# Antibody Fv variants against a rhodanese domain protein

The target is a rhodanese domain protein from Kangiellaceae.

Target sequence: MSTFEWQESDQVQLISPEQLKQWASQQDAPLVIDVRNEDEHKTDKQQLKFVIDESLKNIPITEFGSHINQLDPDQPIVLVCQVGQKSFNAASLLIQADFSCVYSLHGGMEALKRSEE

Starting Fv, numbered sequentially along each chain: VH: EVQLVQSGAEVKKPGASVKVSCKASGYTFTKAIIHWVRQAPGQGLEWIGGIRPKSGIAKYRQKFQGRVTMTADTSTSTVYMELSSLRSEDTAVYYCARAPSQSGGGTINRAFDVWGQGTLVTVSS VL: DVQVTQSPSSLSASVGDRVTITCRSSQSRFSEFGGPGISWYLHKPGKAPQLLIYEASNRASGVPDRFSGSGSGTDFTLTISSLQPEDFATYYCMQDLLTPKTFGQGTKVEIK

Backbone model:
Amino acid sequence: MSTFEWQESDQVQLISPEQLKQWASQQDAPLVIDVRNEDEHKTDKQQLKFVIDESLKNIPITEFGSHINQLDPDQPIVLVCQVGQKSFNAASLLIQADFSCVYSLHGGMEALKRSEE
Amino acid sequence: EVQLVQSGAEVKKPGASVKVSCKASGYTFTKAIIHWVRQAPGQGLEWIGGIRPKSGIAKYRQKFQGRVTMTADTSTSTVYMELSSLRSEDTAVYYCARAPSQSGGGTINRAFDVWGQGTLVTVSS
Amino acid sequence: DVQVTQSPSSLSASVGDRVTITCRSSQSRFSEFGGPGISWYLHKPGKAPQLLIYEASNRASGVPDRFSGSGSGTDFTLTISSLQPEDFATYYCMQDLLTPKTFGQGTKVEIK
């Protein structure tokens, strides 16, 4: 029985699908933000079922910046996109805006889908 | 009431270091970032850096990188800023200021809403 | 880094005048956020700066209603609707969304 040990950082951190699933099951679970468009989010929502509704948001990358002031900068956040590049870029913006704990899902939804049994 | 109380004025020689304290009260110390701002004579306000007291993670303006260290002591609700290798151009009034970082269900306020009284640091031969 | 530039650098005014100070941010990544990352401060010699306006348009607690802020994108304005004797000071805007935080150079408001 493993526990994901997250940490604060002044840099974007990477997280694997297995680590994200473990962390999402913990009492200190992160907010997970899917930065893909609404249709992509709806299509793959099944693969994100391990994240409870209160901890899952869809904020498309094209409007992500306008939502930064509505996010808690002390809350751990994991960003997700299709392959990991857009989510890493969005995570970098959060770091510049004084967020303390920001991860990007390595390999994005494609990696998450491959990890499903 | 939220207060930031700073240590007293310092007179230093070039090459020395100075450590200024900022004691916070009236709020949850770990729920805000403490920033440091200075004003040299005849100049405007200049941001030096900021620290998250809970984690101790600090960020500094590039020109101070390598000369400034910010630390926090949560047991005394006090932040410290140490500036080393002092030069005459470091003569300034140094302020600490609070930026609330919590939002919960509310709007994030990143502005510096409470300021310390200032600490004059004079660097002279 | 996002830079902010104030205009004018100084002005002379009489009690009762309407005063407007502008703050313009650089075009880089600040405009991409679409949100207000500007706060305004009043600073008098020998005193700590005082927050007047946060998030471009919200008046801080205890600040008189003659102070107002407006603007979006890259252009922001502080307005004092009827200048009072205690308002003669230097005013600063600050970009506070992104690190590093950056102040404008200041606008000194002097009695005419």

All structures and outcomes here are computed predictions, and none has been confirmed by experiment.

## The loops around target Q96 and D98

The first mutant carries VL L98->Q in CDR-L3, where the leucine rests against target Q96. It ranks far worse than the starting design, which remains the current lead. The mutant cannot be placed reliably on the target, so its contacts are unknown. Glutamine is close to leucine in size but ends in a polar amide, which suggests that the site depends on a nonpolar surface.

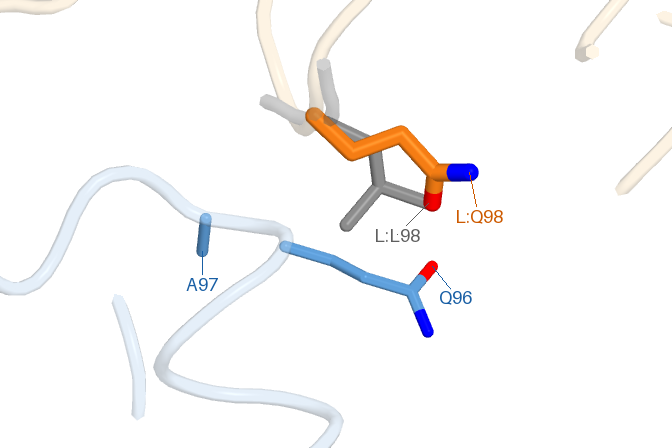
VL L98->Q near target Q96 and A97, overlaid on the earlier design's pose, with the old side chain in gray, the new one in orange and target residues in blue. In every panel, a dashed line is a polar contact in that particular model; the description keeps to bonds found in a majority of the models.

The next mutant combines VH I33->V in CDR-H1 with VH S101->T in CDR-H3. The isoleucine lies against target D98, while the serine only grazes target D72, P73 and D74. The pair ranks worse, and no dependable model of the complex emerges. Valine may be too short to cover the aspartate, or the branched threonine may fit its loop poorly, but the two effects cannot be separated.

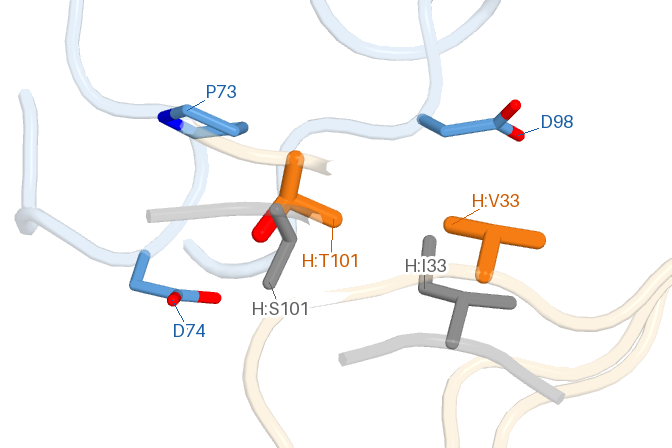
VH I33->V and VH S101->T, with target P73, D74 and D98.

VL K101->G removes a CDR-L3 lysine that forms a salt bridge with target D98. This mutant ranks far worse than the current lead, and its position on the target is uncertain. A carboxylate enclosed in an interface usually needs polar partners to replace the water it gives up, so the loss of the positive charge is a likely cause. Glycine may also loosen the loop.

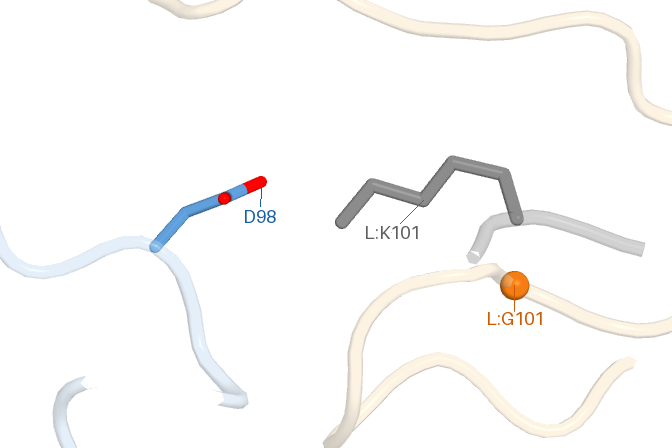
VL K101->G beside target D98.

In CDR-H2, VH R52->Y replaces an arginine that makes a salt bridge with target D74, hydrogen bonds to the backbone of target D98 and leans on target S100. The result ranks far worse. The prediction does not settle on a clear arrangement of the complex. Tyrosine cannot keep the salt bridge, and its rigid ring may also be hard to fit where a flexible chain lay.

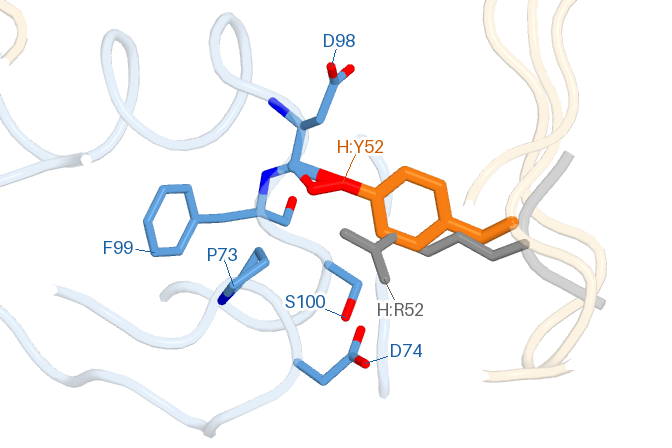
VH R52->Y among target P73, D74, D98, F99 and S100.

VL R29->V changes a CDR-L1 arginine that hydrogen bonds to target Q96. It too ranks far worse, leaving the starting design as the current lead. There is no trustworthy pose to inspect. A short, branched, nonpolar side chain cannot offer that hydrogen bond, and it could also alter the shape of the loop.

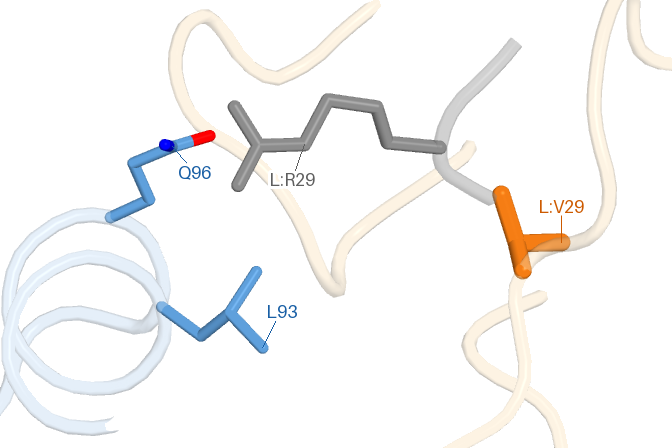
VL R29->V overlaid on the earlier design's pose, with target L93 and Q96.

## CDR-H3 and CDR-L1 along target G65 to P73

VH S101->H in CDR-H3 comes together with VL G37->Y in CDR-L1. The serine sits at the edge of target D72, P73 and D74, and the glycine has no consistent contact with the target. The double mutant ranks better and becomes the current lead, so both mutations carry forward.

VH H101 now lies against target P73, and VL Y37 brushes target G65, S66 and N69. Elsewhere, the hydrogen bond from VL R29 to target Q96 disappears. Both new rings add surface along the same stretch of the target, which plausibly helps, but this mutant alone cannot assign the gain to either.

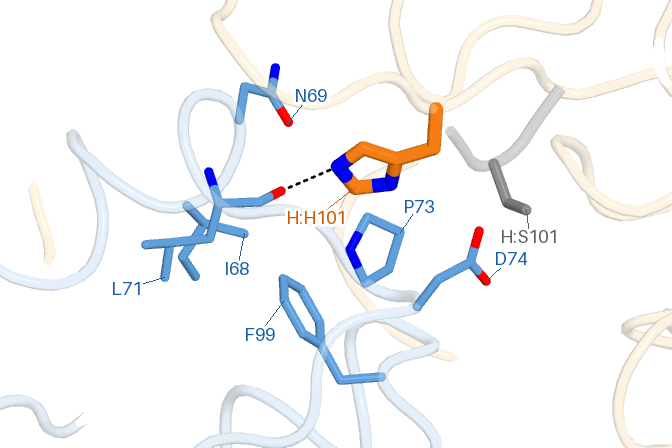
VH S101->H, with target I68, N69, L71, P73, D74 and F99.

VH H101->G then strips away the histidine ring that meets target P73. The ranking is about the same, and the current lead keeps histidine. Glycine makes no lasting contact with the target. VH S103 loses its contact with target D72, and VL F33 loses its backbone hydrogen bonds to target G65 and S66, while VH I57 gains a contact with target D10. The histidine therefore looks dispensable. This points indirectly to VL Y37 as the source of the preceding gain, although that mutation is not tested alone.

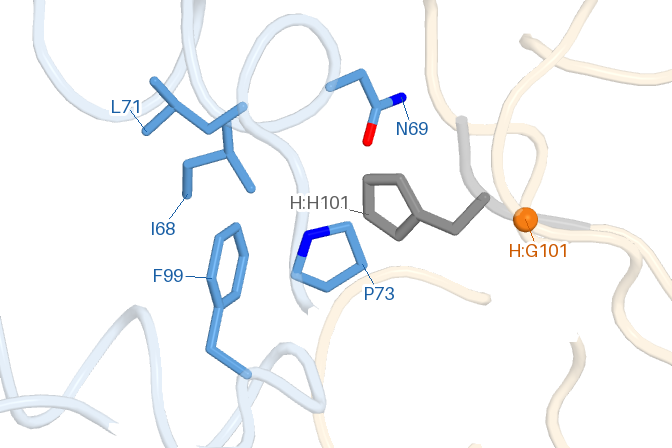
VH H101->G near target I68, N69, L71, P73 and F99.

VL F33->I alters a CDR-L1 residue that nestles against target G65 and L93 and forms backbone hydrogen bonds with target G65 and S66. This mutant ranks better and takes over as the current lead. Isoleucine keeps both packing contacts and the backbone bond to target S66, though not the one to G65. A compact aliphatic side chain may suit a helical surface of glycine and leucine better than a broad ring does, but no new contact accounts for the gain.

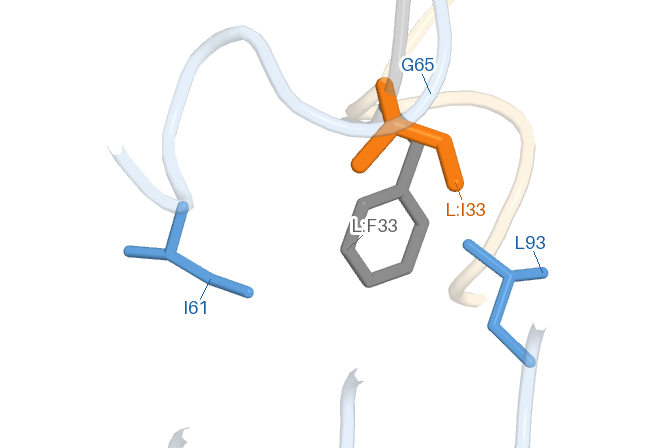
VL F33->I facing target I61, G65 and L93.

## The VL loops near target L93, Q96 and G65

VL R29->L returns to the CDR-L1 arginine, which in the current lead only skims target Q96. The mutant ranks far worse and has no reliable placement on the target. The contacts do not explain this, because the current lead already does without the arginine's hydrogen bond. With valine and leucine both costly here, the arginine may matter for the conformation of the loop, or for its positive charge near an acidic target.

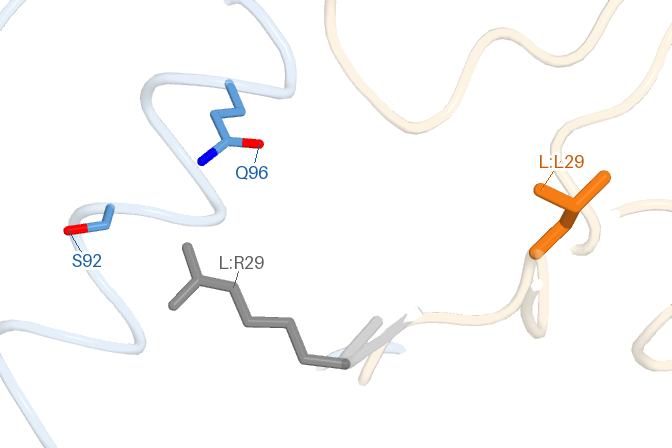
VL R29->L overlaid on the earlier design's pose, with target S92 and Q96.

VL L98->Y puts an aromatic ring in place of the CDR-L3 leucine that sits against target Q96. It ranks worse, and leucine stays. The tyrosine touches both target L93 and Q96, so reaching more of the helix is not enough to improve the fit. Taken with the glutamine mutant, this suggests a preference for a medium-sized aliphatic side chain over a polar or bulkier one.

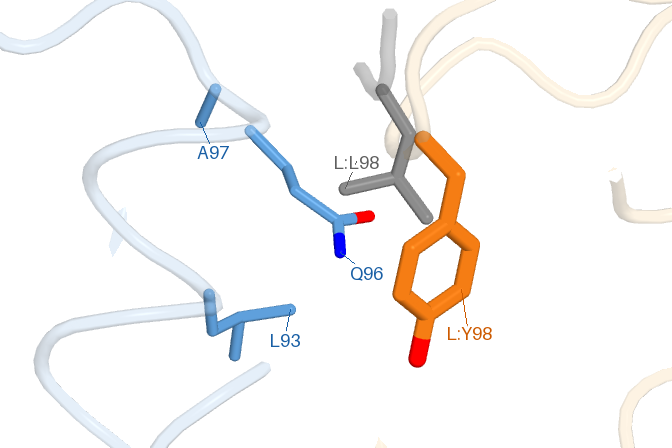
VL L98->Y alongside target L93, Q96 and A97.

VL G34->Q adds a side chain to a CDR-L1 glycine that is in faint contact with target G65. The ranking is essentially unchanged, and the mutation is not kept. VL Q34 forms a backbone-to-backbone hydrogen bond with target S66, and VL F30 comes to rest on target S92. Neither contact uses the glutamine side chain, so the loop probably just settles into a comparable position.

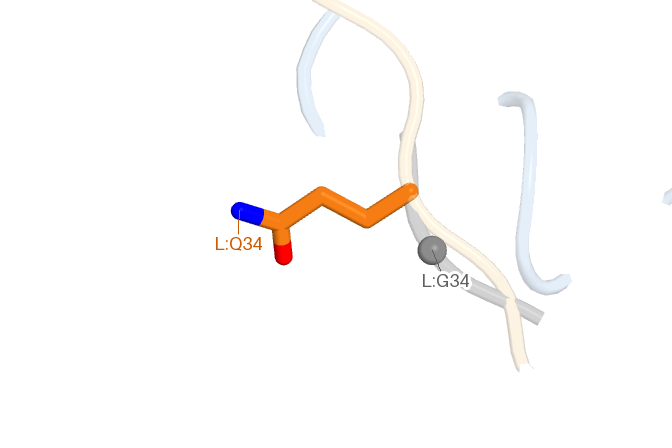
VL G34->Q, with no target residue close enough to be drawn.

VL F30->Y adds a hydroxyl to a CDR-L1 phenylalanine that has no regular partner on the target. This mutant ranks about level with the current lead, which retains phenylalanine. The tyrosine does reach target L93. The contact may be too peripheral to count for much, given that VL I33 already covers part of that leucine.

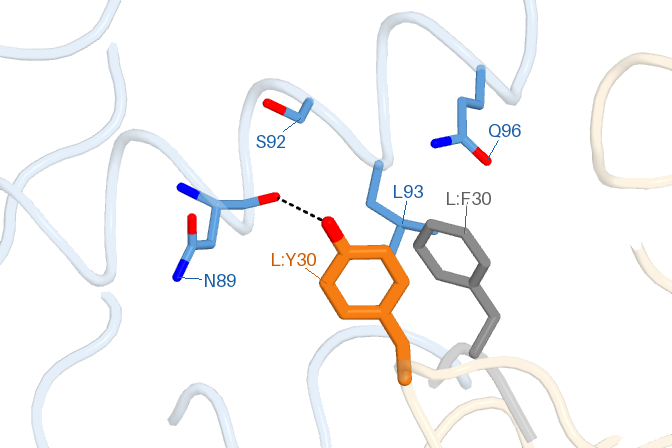
VL F30->Y near target N89, S92, L93 and Q96.

## CDR-H2 beside target D74

VH R52->N shortens and neutralizes the arginine, which in the current lead forms a salt bridge with target D74 and lies against target S100. The mutant ranks better, and asparagine is carried forward in the new current lead. VH N52 makes only glancing contact with those two residues, while VH R110 gains packing against target A97.

The salt bridge thus appears unnecessary in this background. Exposed ion pairs often contribute little because water competes for both charges, and a smaller residue may let the neighboring loops sit closer. The earlier tyrosine result then looks more like a problem of bulk than of lost charge, though that mutant comes from a different lead.

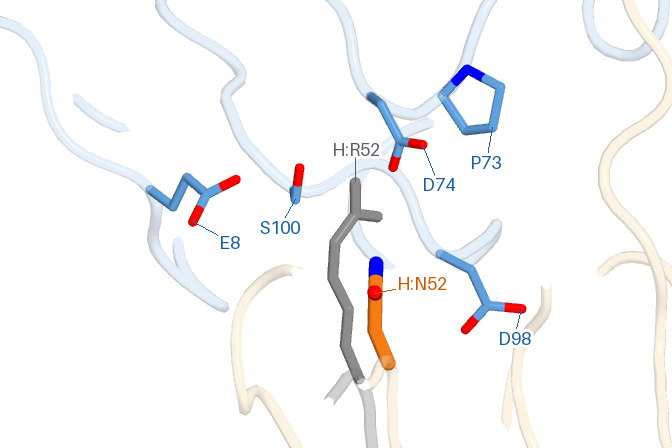
VH R52->N, with target E8, P73, D74, D98 and S100.

## The loops around target I68, N69 and A97

VH T107->I exchanges a CDR-H3 threonine that touches target N69 for a larger, nonpolar branched residue. The ranking hardly moves, and threonine stays. Isoleucine has no persistent contact with the target, which suggests that the threonine's contact contributes little.

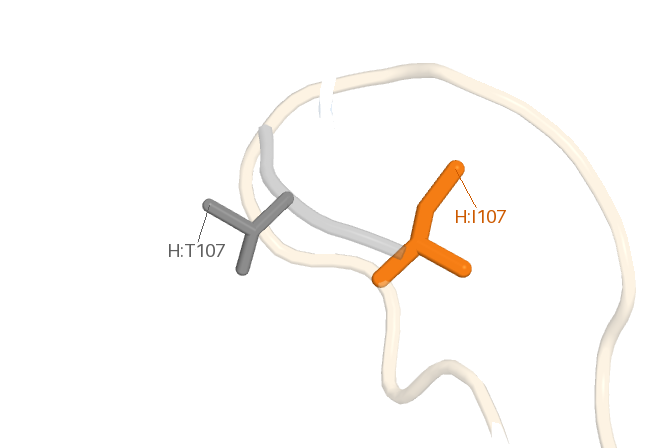
VH T107->I with the earlier binder overlaid on the new pose and no target residue near enough to be drawn.

Another mutant pairs VH N52->T in CDR-H2 with VL L97->M in CDR-L3. The asparagine lightly touches target D74 and S100, and the leucine fits against target I68 and A97. Together the mutations rank worse, and neither is kept. Threonine makes the same light contacts as asparagine, whereas methionine holds on to target I68 but loses A97. That lost nonpolar contact is a plausible cause, but an effect of the threonine cannot be excluded.

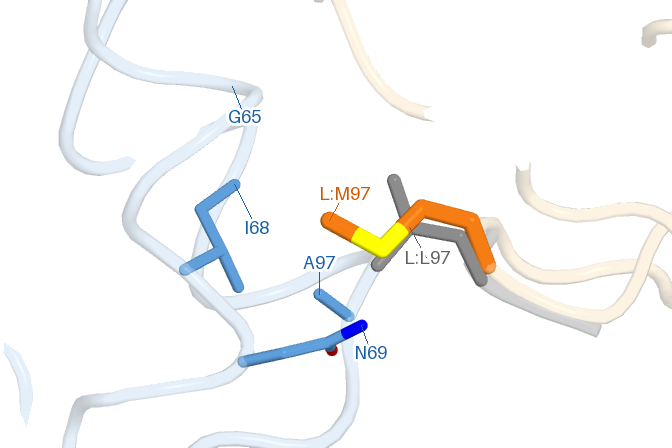
VL L97->M among target G65, I68, N69 and A97.

VH R110->G removes a CDR-H3 arginine that hydrogen bonds to target N69 and to the backbone of target A97, and also lies against that alanine. The mutant ranks worse than the current lead, so arginine stays. Glycine keeps none of these contacts, and VH I57 also parts from target E8. The long arginine side chain probably helps by linking two helical segments of the target, with hydrogen bond donors that suit both an amide and a backbone carbonyl.

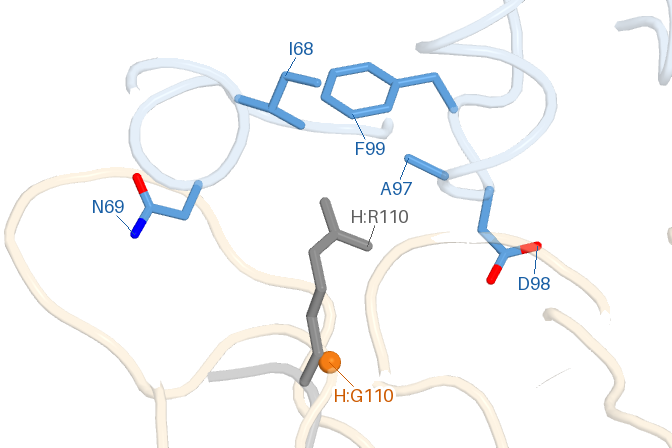
VH R110->G, with target I68, N69, A97, D98 and F99.

VL Y37->N replaces the CDR-L1 tyrosine, which in the current lead hydrogen bonds to the backbone of target G65 and lies across target G65 and N69. The two designs rank about the same, and tyrosine is retained. Asparagine forms its own hydrogen bond to target N69. Meanwhile VL E55 loses its hydrogen bond to that residue, VL I33 loses contact with target G65, and VL L97 loses contact with target A97.

The new bond may offset these losses, so a ring does not seem essential here. The result also argues for caution in blaming the preceding double mutant's ranking on the lost target A97 contact alone.

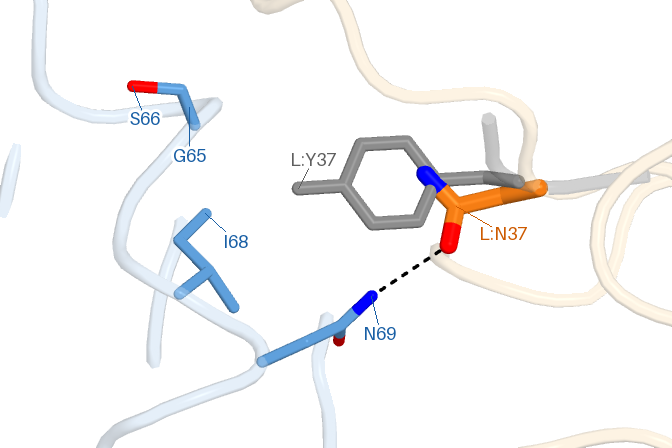
VL Y37->N beside target G65, S66, I68 and N69.

## The whole interface

The best design of the series carries VH R52->N, VH S101->H, VL F33->I and VL G37->Y. It ranks far better than the starting design, and its interface is predicted with confidence.

Its sequence: VH: EVQLVQSGAEVKKPGASVKVSCKASGYTFTKAIIHWVRQAPGQGLEWIGGINPKSGIAKYRQKFQGRVTMTADTSTSTVYMELSSLRSEDTAVYYCARAPHQSGGGTINRAFDVWGQGTLVTVSS VL: DVQVTQSPSSLSASVGDRVTITCRSSQSRFSEIGGPYISWYLHKPGKAPQLLIYEASNRASGVPDRFSGSGSGTDFTLTISSLQPEDFATYYCMQDLLTPKTFGQGTKVEIK

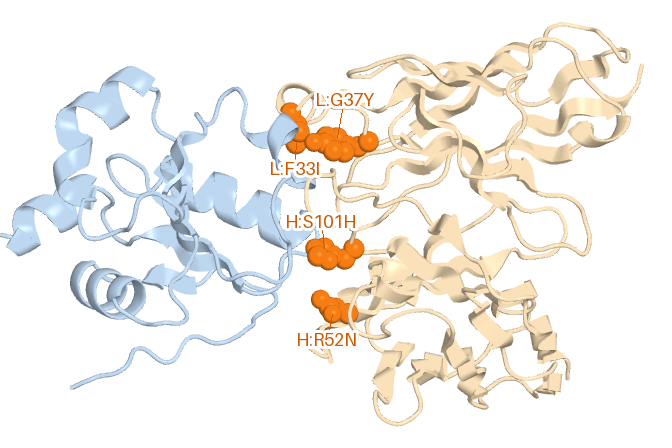
The whole final complex, with the target in pale blue, the binder in pale orange and the side chains that differ from the start as orange spheres.

The predictions favor a binder that surrounds target I95 to D98. Target D98 takes salt bridges from VL K101 and VH K59, a hydrogen bond from VL T99 and nonpolar cover from VH I33. VL T99 also bonds to the backbone of target Q96. Of these residues, only VL K101 is tested alone, and it appears essential. Next to them, leucine is preferred at VL 98, against target L93 and Q96, and is the safer choice at VL 97, against target I68 and A97.

A second patch centers on target N69. Here the predictions favor arginine at VH 110, alongside the modelled backbone hydrogen bonds of VH I108. Isoleucine is preferred to phenylalanine at VL 33, over target G65 and L93, and either tyrosine or asparagine can supply a hydrogen bond from VL 37. Elsewhere, VH 52 does best with a small polar asparagine, and VL 29 favors arginine despite its sparse contacts. VH 101, VH 107, VL 30 and VL 34 each accept a substitution with little effect.

For predicted binding, the changes to avoid are glycine at VL 101 or VH 110, aliphatic residues at VL 29, tyrosine at VH 52, and glutamine or tyrosine at VL 98.